Q: The target is an endonuclease from Pseudomonadota, possibly a single domain of it: MNKTTQNHARENRLNPTVPEKLIWQKILSRKQTGYKFLRQHPIGHYIPDFYCRELKLIIEIDGDSHCLQEDYDITRTTYFQSRSLRVLRFTNRDVLYNIEGVEQLLLQEIANIKNRF

The starting minibinder is: MSEFRKEVREFAEKILDFAEETVKDLAEDGDDSEKEILNIVLMQAKFFMKKRFGHLKDEGRIEEYRVYKEEFKKLKKRLRKLVKRLVR

In silico complex, binder last:
């Protein structure tokens, strides 16, 4: 019986990574940007890391240790874009080593969304 | 069978733990009604339970599928109670 081993792969999707905890705590939680972000909110067949309904904005923190991202990026991004959702991506390194830069880019993207020049 | 039910219950407990954090986040913001918060955590629970156990019917594991459906119904009741407790 190895059901415990099989179950662990799905259980890891409920536990945030260290970079995901950091961006949540420092930037996204408690409407720190002025907008409410949701964690682990399903959209269709996918679960974005963070989602703001008002801005139609998805934030993804890419843990780029493996080369399976082609299927992931193409299908996932196409689906989100077909729903008029905008995707903003940061790497684990961006979050861990340049959190101030992540915040600046996020606030700029929010301003761009609201001003729609 | 009792081992499978234990597996489903253990996963449901993890979902409930995460849902508690979701409810606290949303209640703290004050933007969502109790009903909206409940719908969000029910959607999360359905997504994770179906992803993990929803395939059992197609694989002919009918008794395990029935157990999963029973435990998911119990989880939904627990989520309703959780939301009522934390949002009120």

A: Every structure and binding effect discussed here is computed, and none is measured.

Q: Is the binder substitution K51I tolerated without loss of affinity?

A: Yes, predicted affinity is about unchanged. Neither lysine nor isoleucine makes steady contact with the target from this spot on helix 2. The starting design remains the reference, the best so far, on which each mutant is built.

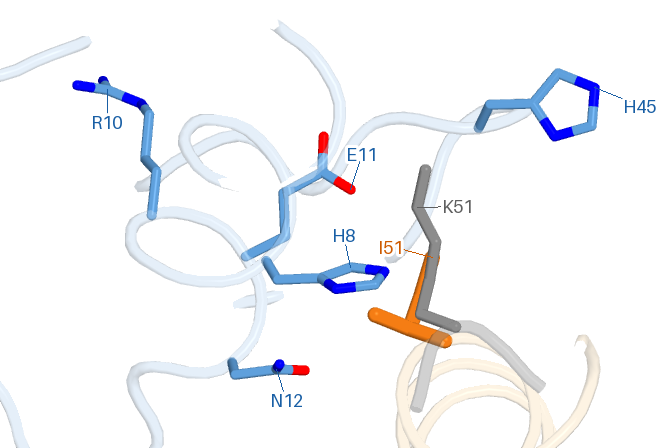
K51I near target R10, E11 and H45, with the old side chain gray, the new one orange and target residues blue. Here and below, any dashes link polar atoms that lie close in one sampled model; the text goes by what most predictions agree on, which may be fewer bonds.

Q: Up, down, or flat: binding after F47G?

A: Flat, as predicted, so the reference stays. The helix 2 phenylalanine rests against target P42, H45, Y46 and I47, whereas glycine only grazes P42 and I47. New contacts, binder I40 with target L38 and binder F48 with target Q40, may offset the missing ring.

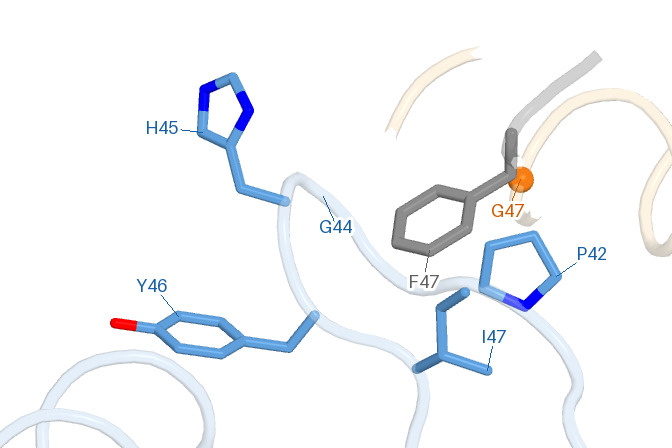
F47G beside target P42, H45, Y46 and I47.

Q: Is D25E/D29W better, worse, or the same as the reference?

A: Worse in the prediction, and it is dropped. On helix 1, E25 still touches target W24 but loses the aspartate's salt bridge to target R39. W29 adds target R30 to the K31 and K36 that D29 contacted. The broken bridge may be the cost, but this pair cannot separate the two substitutions.

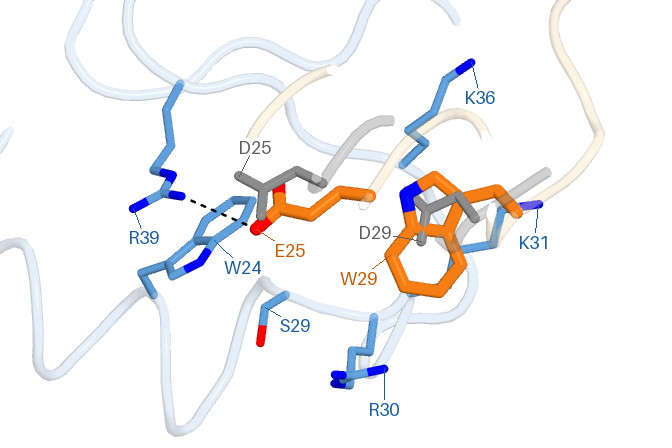
D25E/D29W with target W24, R30, K31, K36 and R39.

Q: Good or bad for binding: D32V/F48I?

A: Very bad, by prediction. D32, in the binder's loop, pairs with target K36 and R53, while F48 lies against target L14 and I47. The mutant gives up both a charge and an aromatic ring, and has no reliably modelled binding position, so neither loss can be singled out.

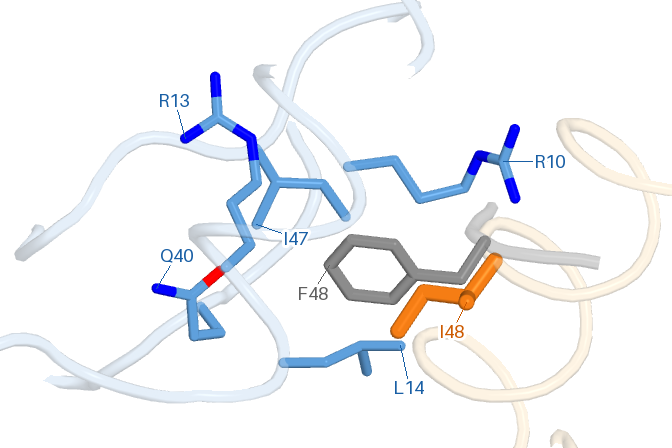
F48I near target L14, Q40 and I47.

Q: Does affinity hold up with F4Q/E7K?

A: Yes, computed affinity is about the same. Both positions lie early in helix 1 and have no lasting target contact before or after. The reference is unchanged.

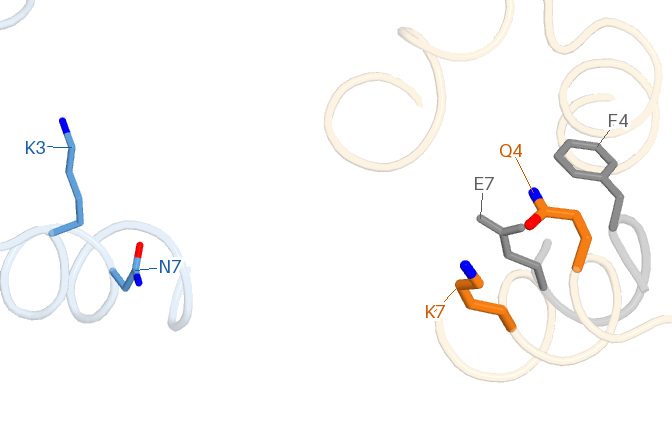
F4Q/E7K with target K3 and N7.

Q: Does binding go up, go down, or stay flat after E21R/D25S?

A: Predicted binding goes far down. Binder E21 and D25 both form salt bridges with target R39. The mutant removes both acids and introduces a positive charge, which plausibly explains why it finds no dependable placement on the target.

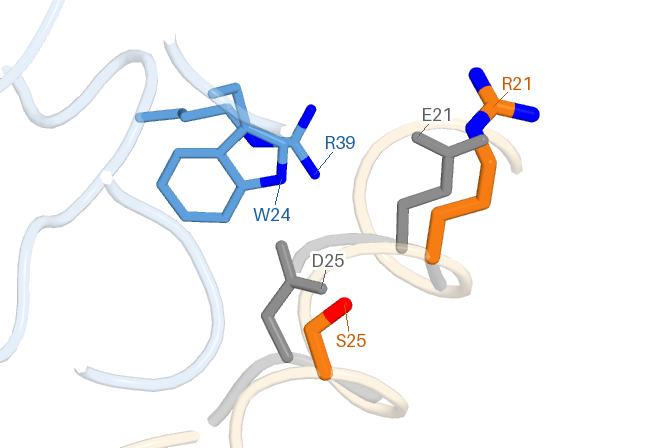
E21R/D25S laid onto the earlier design's pose, with target W24 and R39.

Q: How does F47G/K51I compare with the reference?

A: It is predicted to bind better, and becomes the reference. G47 again only brushes the target, but I51 now settles against target I47. Binder F18 also gains target R39, and binder F48 gains target Q40. Each substitution was neutral alone, so removing the ring may let the isoleucine reach this hydrophobic patch.

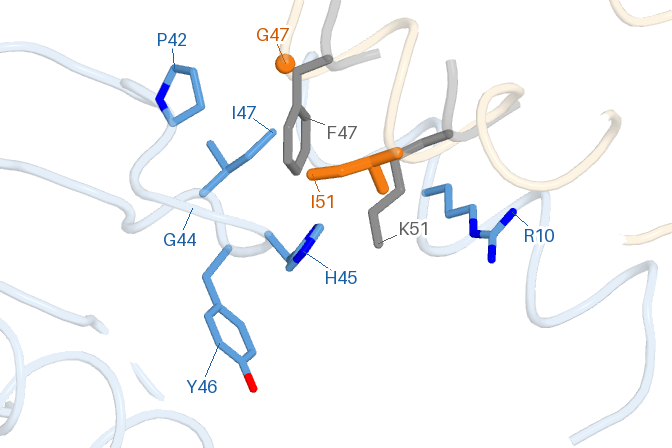
F47G/K51I with target P42, H45, Y46 and I47.

Q: Is D25M/E28D good or bad for binding?

A: Bad, according to the prediction. Methionine keeps the contact with target W24 but has no charge to pair with target R39. The shorter D28 loses the glutamate's salt bridge and packing with target R30. Either loss could matter, and the reference stays.

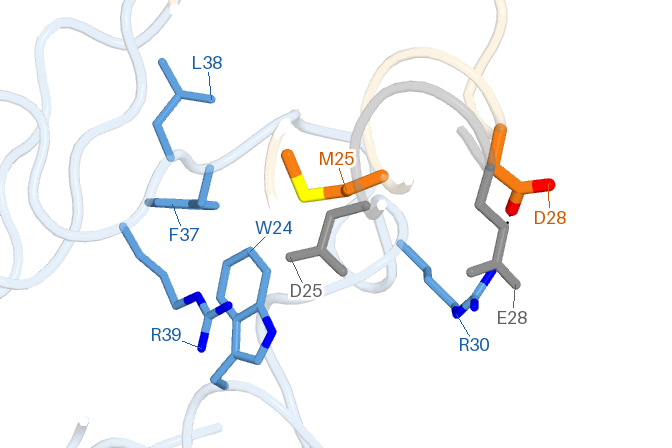
D25M/E28D with target W24, R30 and R39.

Q: Is G47L tolerated without loss of affinity?

A: No, predicted affinity falls. Leucine contacts target H45 and I47, but binder I51 loses target I47 and binder D25 loses its bridge to target R39. A side chain at 47 seems to compete with I51 for the same surface, so glycine stays.

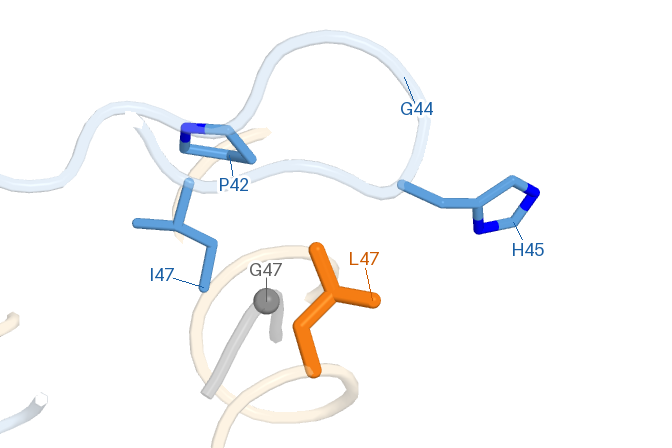
G47L beside target P42, H45 and I47.

Q: Up, down, or flat after K14A/D31Q?

A: Down in the model, so it is set aside. Binder K14 on helix 1 pairs with target E11, and the loop's D31 with target K31. Both bridges vanish as the binder shifts, with A14 touching target R13 and L14, and Q31 touching target R53. Binder D25 and D32 also lose their bridges to target R39 and K36, and newly formed pairs apparently fail to compensate.

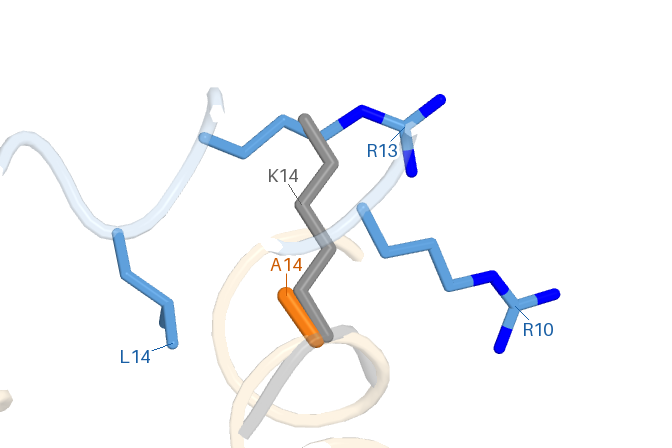
K14A with target R10, R13 and L14, the old binder laid onto the new pose.

Q: Is D29W better, worse, or the same as the reference?

A: Better, as computed, and it is carried forward. In this reference D29 hardly reaches target R30 and K31, whereas tryptophan spreads across target W24, S29, R30 and K36. Its broad ring suits both an aromatic neighbour and the long stems of arginine and lysine. This points to D25E as the liability in the earlier pair, though the background differs.

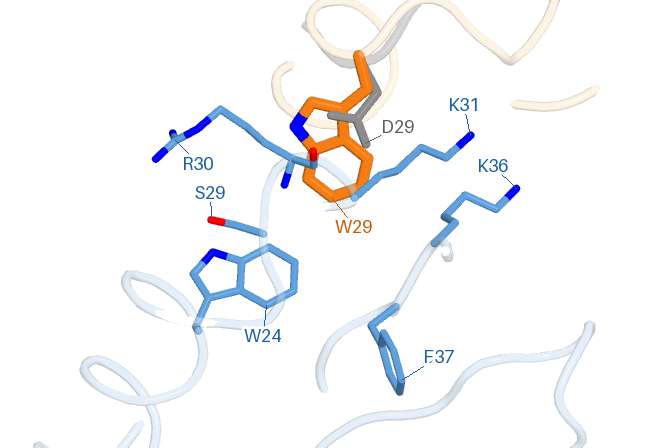
D29W among target W24, S29, R30 and K36.

Q: Good or bad for binding: F18L/D32H?

A: Very bad in the prediction. The helix 1 phenylalanine covers target R39 and Q40, while leucine keeps only Q40. Histidine, mostly uncharged, trades the salt bridge with target K36 for a glancing contact. The cost could come from either, and neither is kept.

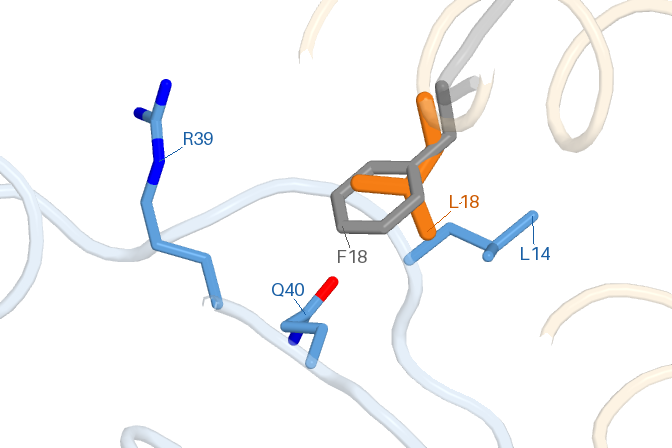
F18L near target L14, R39 and Q40.

Q: Does affinity survive G47F/R52K?

A: No, predicted affinity drops sharply. The restored ring contacts target E11, P42, H45 and I47, but the binder shifts and its W29 loses target W24 and S29. Position 52 has no steady contact with either side chain. Bulk at 47 is the likelier cause, given the leucine result, though it is not isolated here.

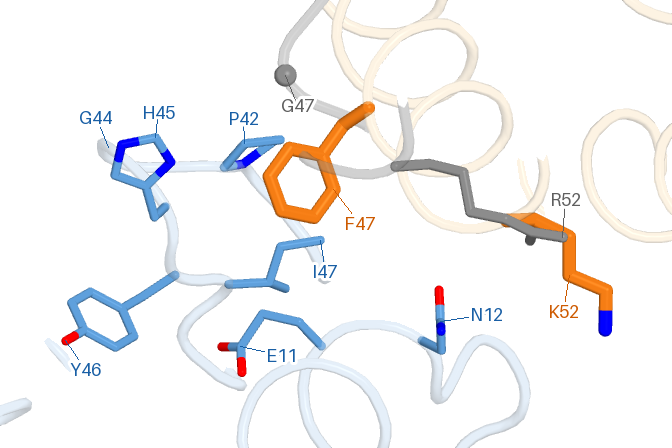
G47F/R52K with target E11, P42, H45 and I47.

Q: Up, down, or flat: binding after I51R?

A: Far down, by prediction. Isoleucine sits against target H45 and I47. Arginine keeps I47 and makes a backbone hydrogen bond with target R10, but brings its charge close to target R10 and R13. Repulsion is a plausible cause; the original lysine made no such steady approach. Binder D25 also loses its bridge to target R39, and I51 is retained.

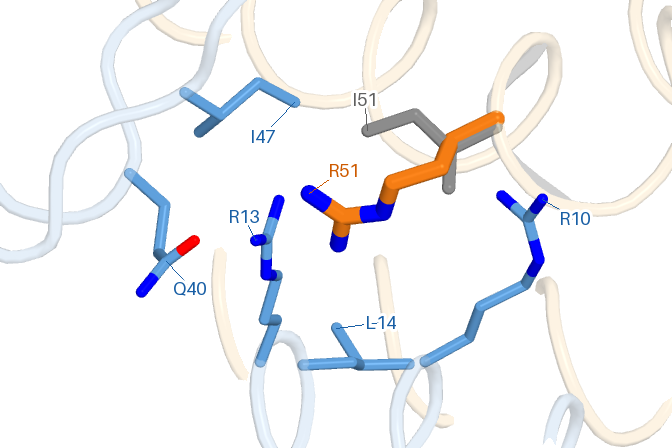
I51R with target R10, R13 and I47, the old binder laid onto the new pose.

Q: Where does M43Y/E59R stand against the reference?

A: It is predicted to be better, and takes over as the reference. On helix 2, methionine touches only target H41. Tyrosine lies against both H41 and P42 and hydrogen-bonds to the P42 backbone, while R59 goes from glutamate's lack of steady contact to skimming target M1. The contacts suggest tyrosine contributes more, but neither substitution is tried alone.

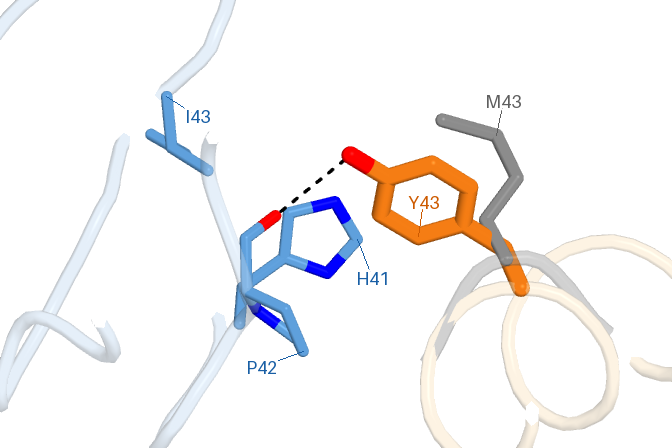
M43Y beside target H41, P42 and I43.

Q: Is Q44N good or bad for binding?

A: Very bad, as modelled, so glutamine stays. Asparagine is one carbon shorter, yet keeps the hydrogen bond to target H41 and the contact with target P42. Binder D31 stops packing against target K31, but the contacts do not explain so large a drop.

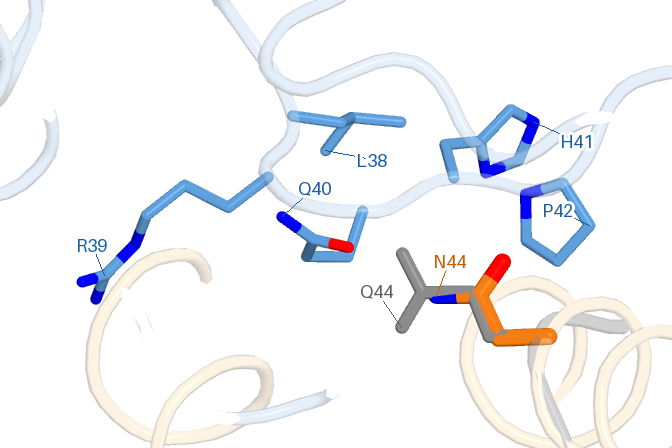
Q44N with target Q40, H41 and P42.

Q: Is Y43S/Q44Y tolerated without loss of affinity?

A: No, much predicted affinity is lost. Serine scarcely reaches target H41 and P42 and lacks the backbone hydrogen bond of Y43. Y44 contacts both residues, but exchanges glutamine's bond to H41 for one to the backbone of target R39. A ring at 44 apparently cannot make up for what the two original side chains provide.

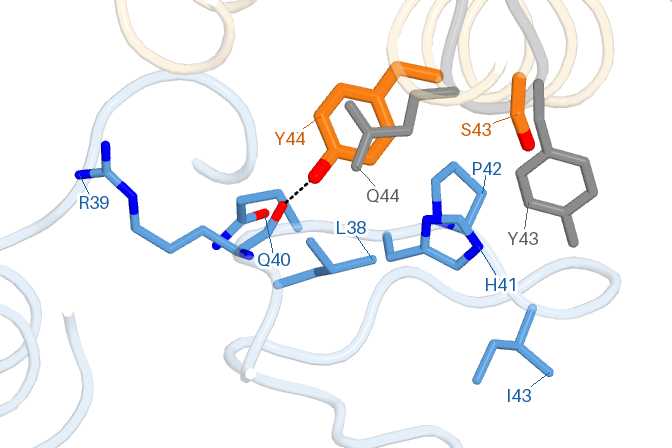
Y43S/Q44Y with target R39, H41 and P42.

Q: Up, down, or flat after D25E/D32S?

A: Down in the prediction, and the reference stands. This time E25 keeps the salt bridge to target R39 and also touches and hydrogen-bonds to target W24. S32 replaces the salt bridge to target K36 with a hydrogen bond. That lost charge may be responsible, although both mutants containing D25E fare worse, so glutamate is not cleared.

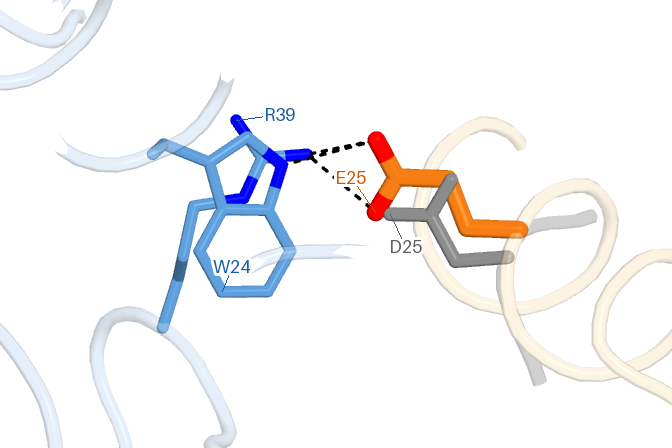
D25E with target W24 and R39.

Q: Which design is best overall?

A: The one carrying D29W/M43Y/F47G/K51I/E59R. It has a confidently modelled interface and is predicted to bind far better than the start: MSEFRKEVREFAEKILDFAEETVKDLAEWGDDSEKEILNIVLYQAKGFMKIRFGHLKDRGRIEEYRVYKEEFKKLKKRLRKLVKRLVR

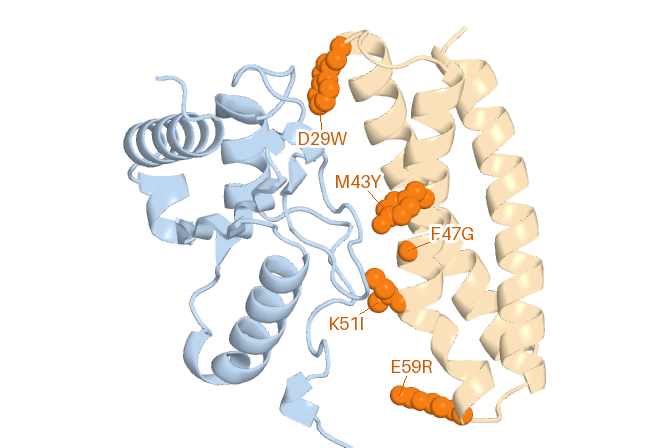
The final complex, with the target pale blue, the binder pale orange and side chains that differ from the start as orange spheres.

Q: What does this target want from a binder?

A: The predictions favor acids facing its basic residues: binder E21 and D25 at target R39, D31 at target K31, and D32 at target K36. Every mutant replacing one of these fares worse, though always alongside a second substitution.

They also favor broad rings on the target's loops and around its W24. Binder W29 covers target W24, S29, R30 and K36, and binder Y43 covers target H41 and P42. Binder F18 and F48 share target L14 and Q40, with support only from paired substitutions. Position 44 does best as glutamine, bonded to target H41, and glycine at 47 works together with isoleucine at 51, which rests on target H45 and I47.

The predictions argue against bulk at 47 once I51 is present, arginine at 51 near target R10 and R13, shortening Q44, and giving up the acids that face the target.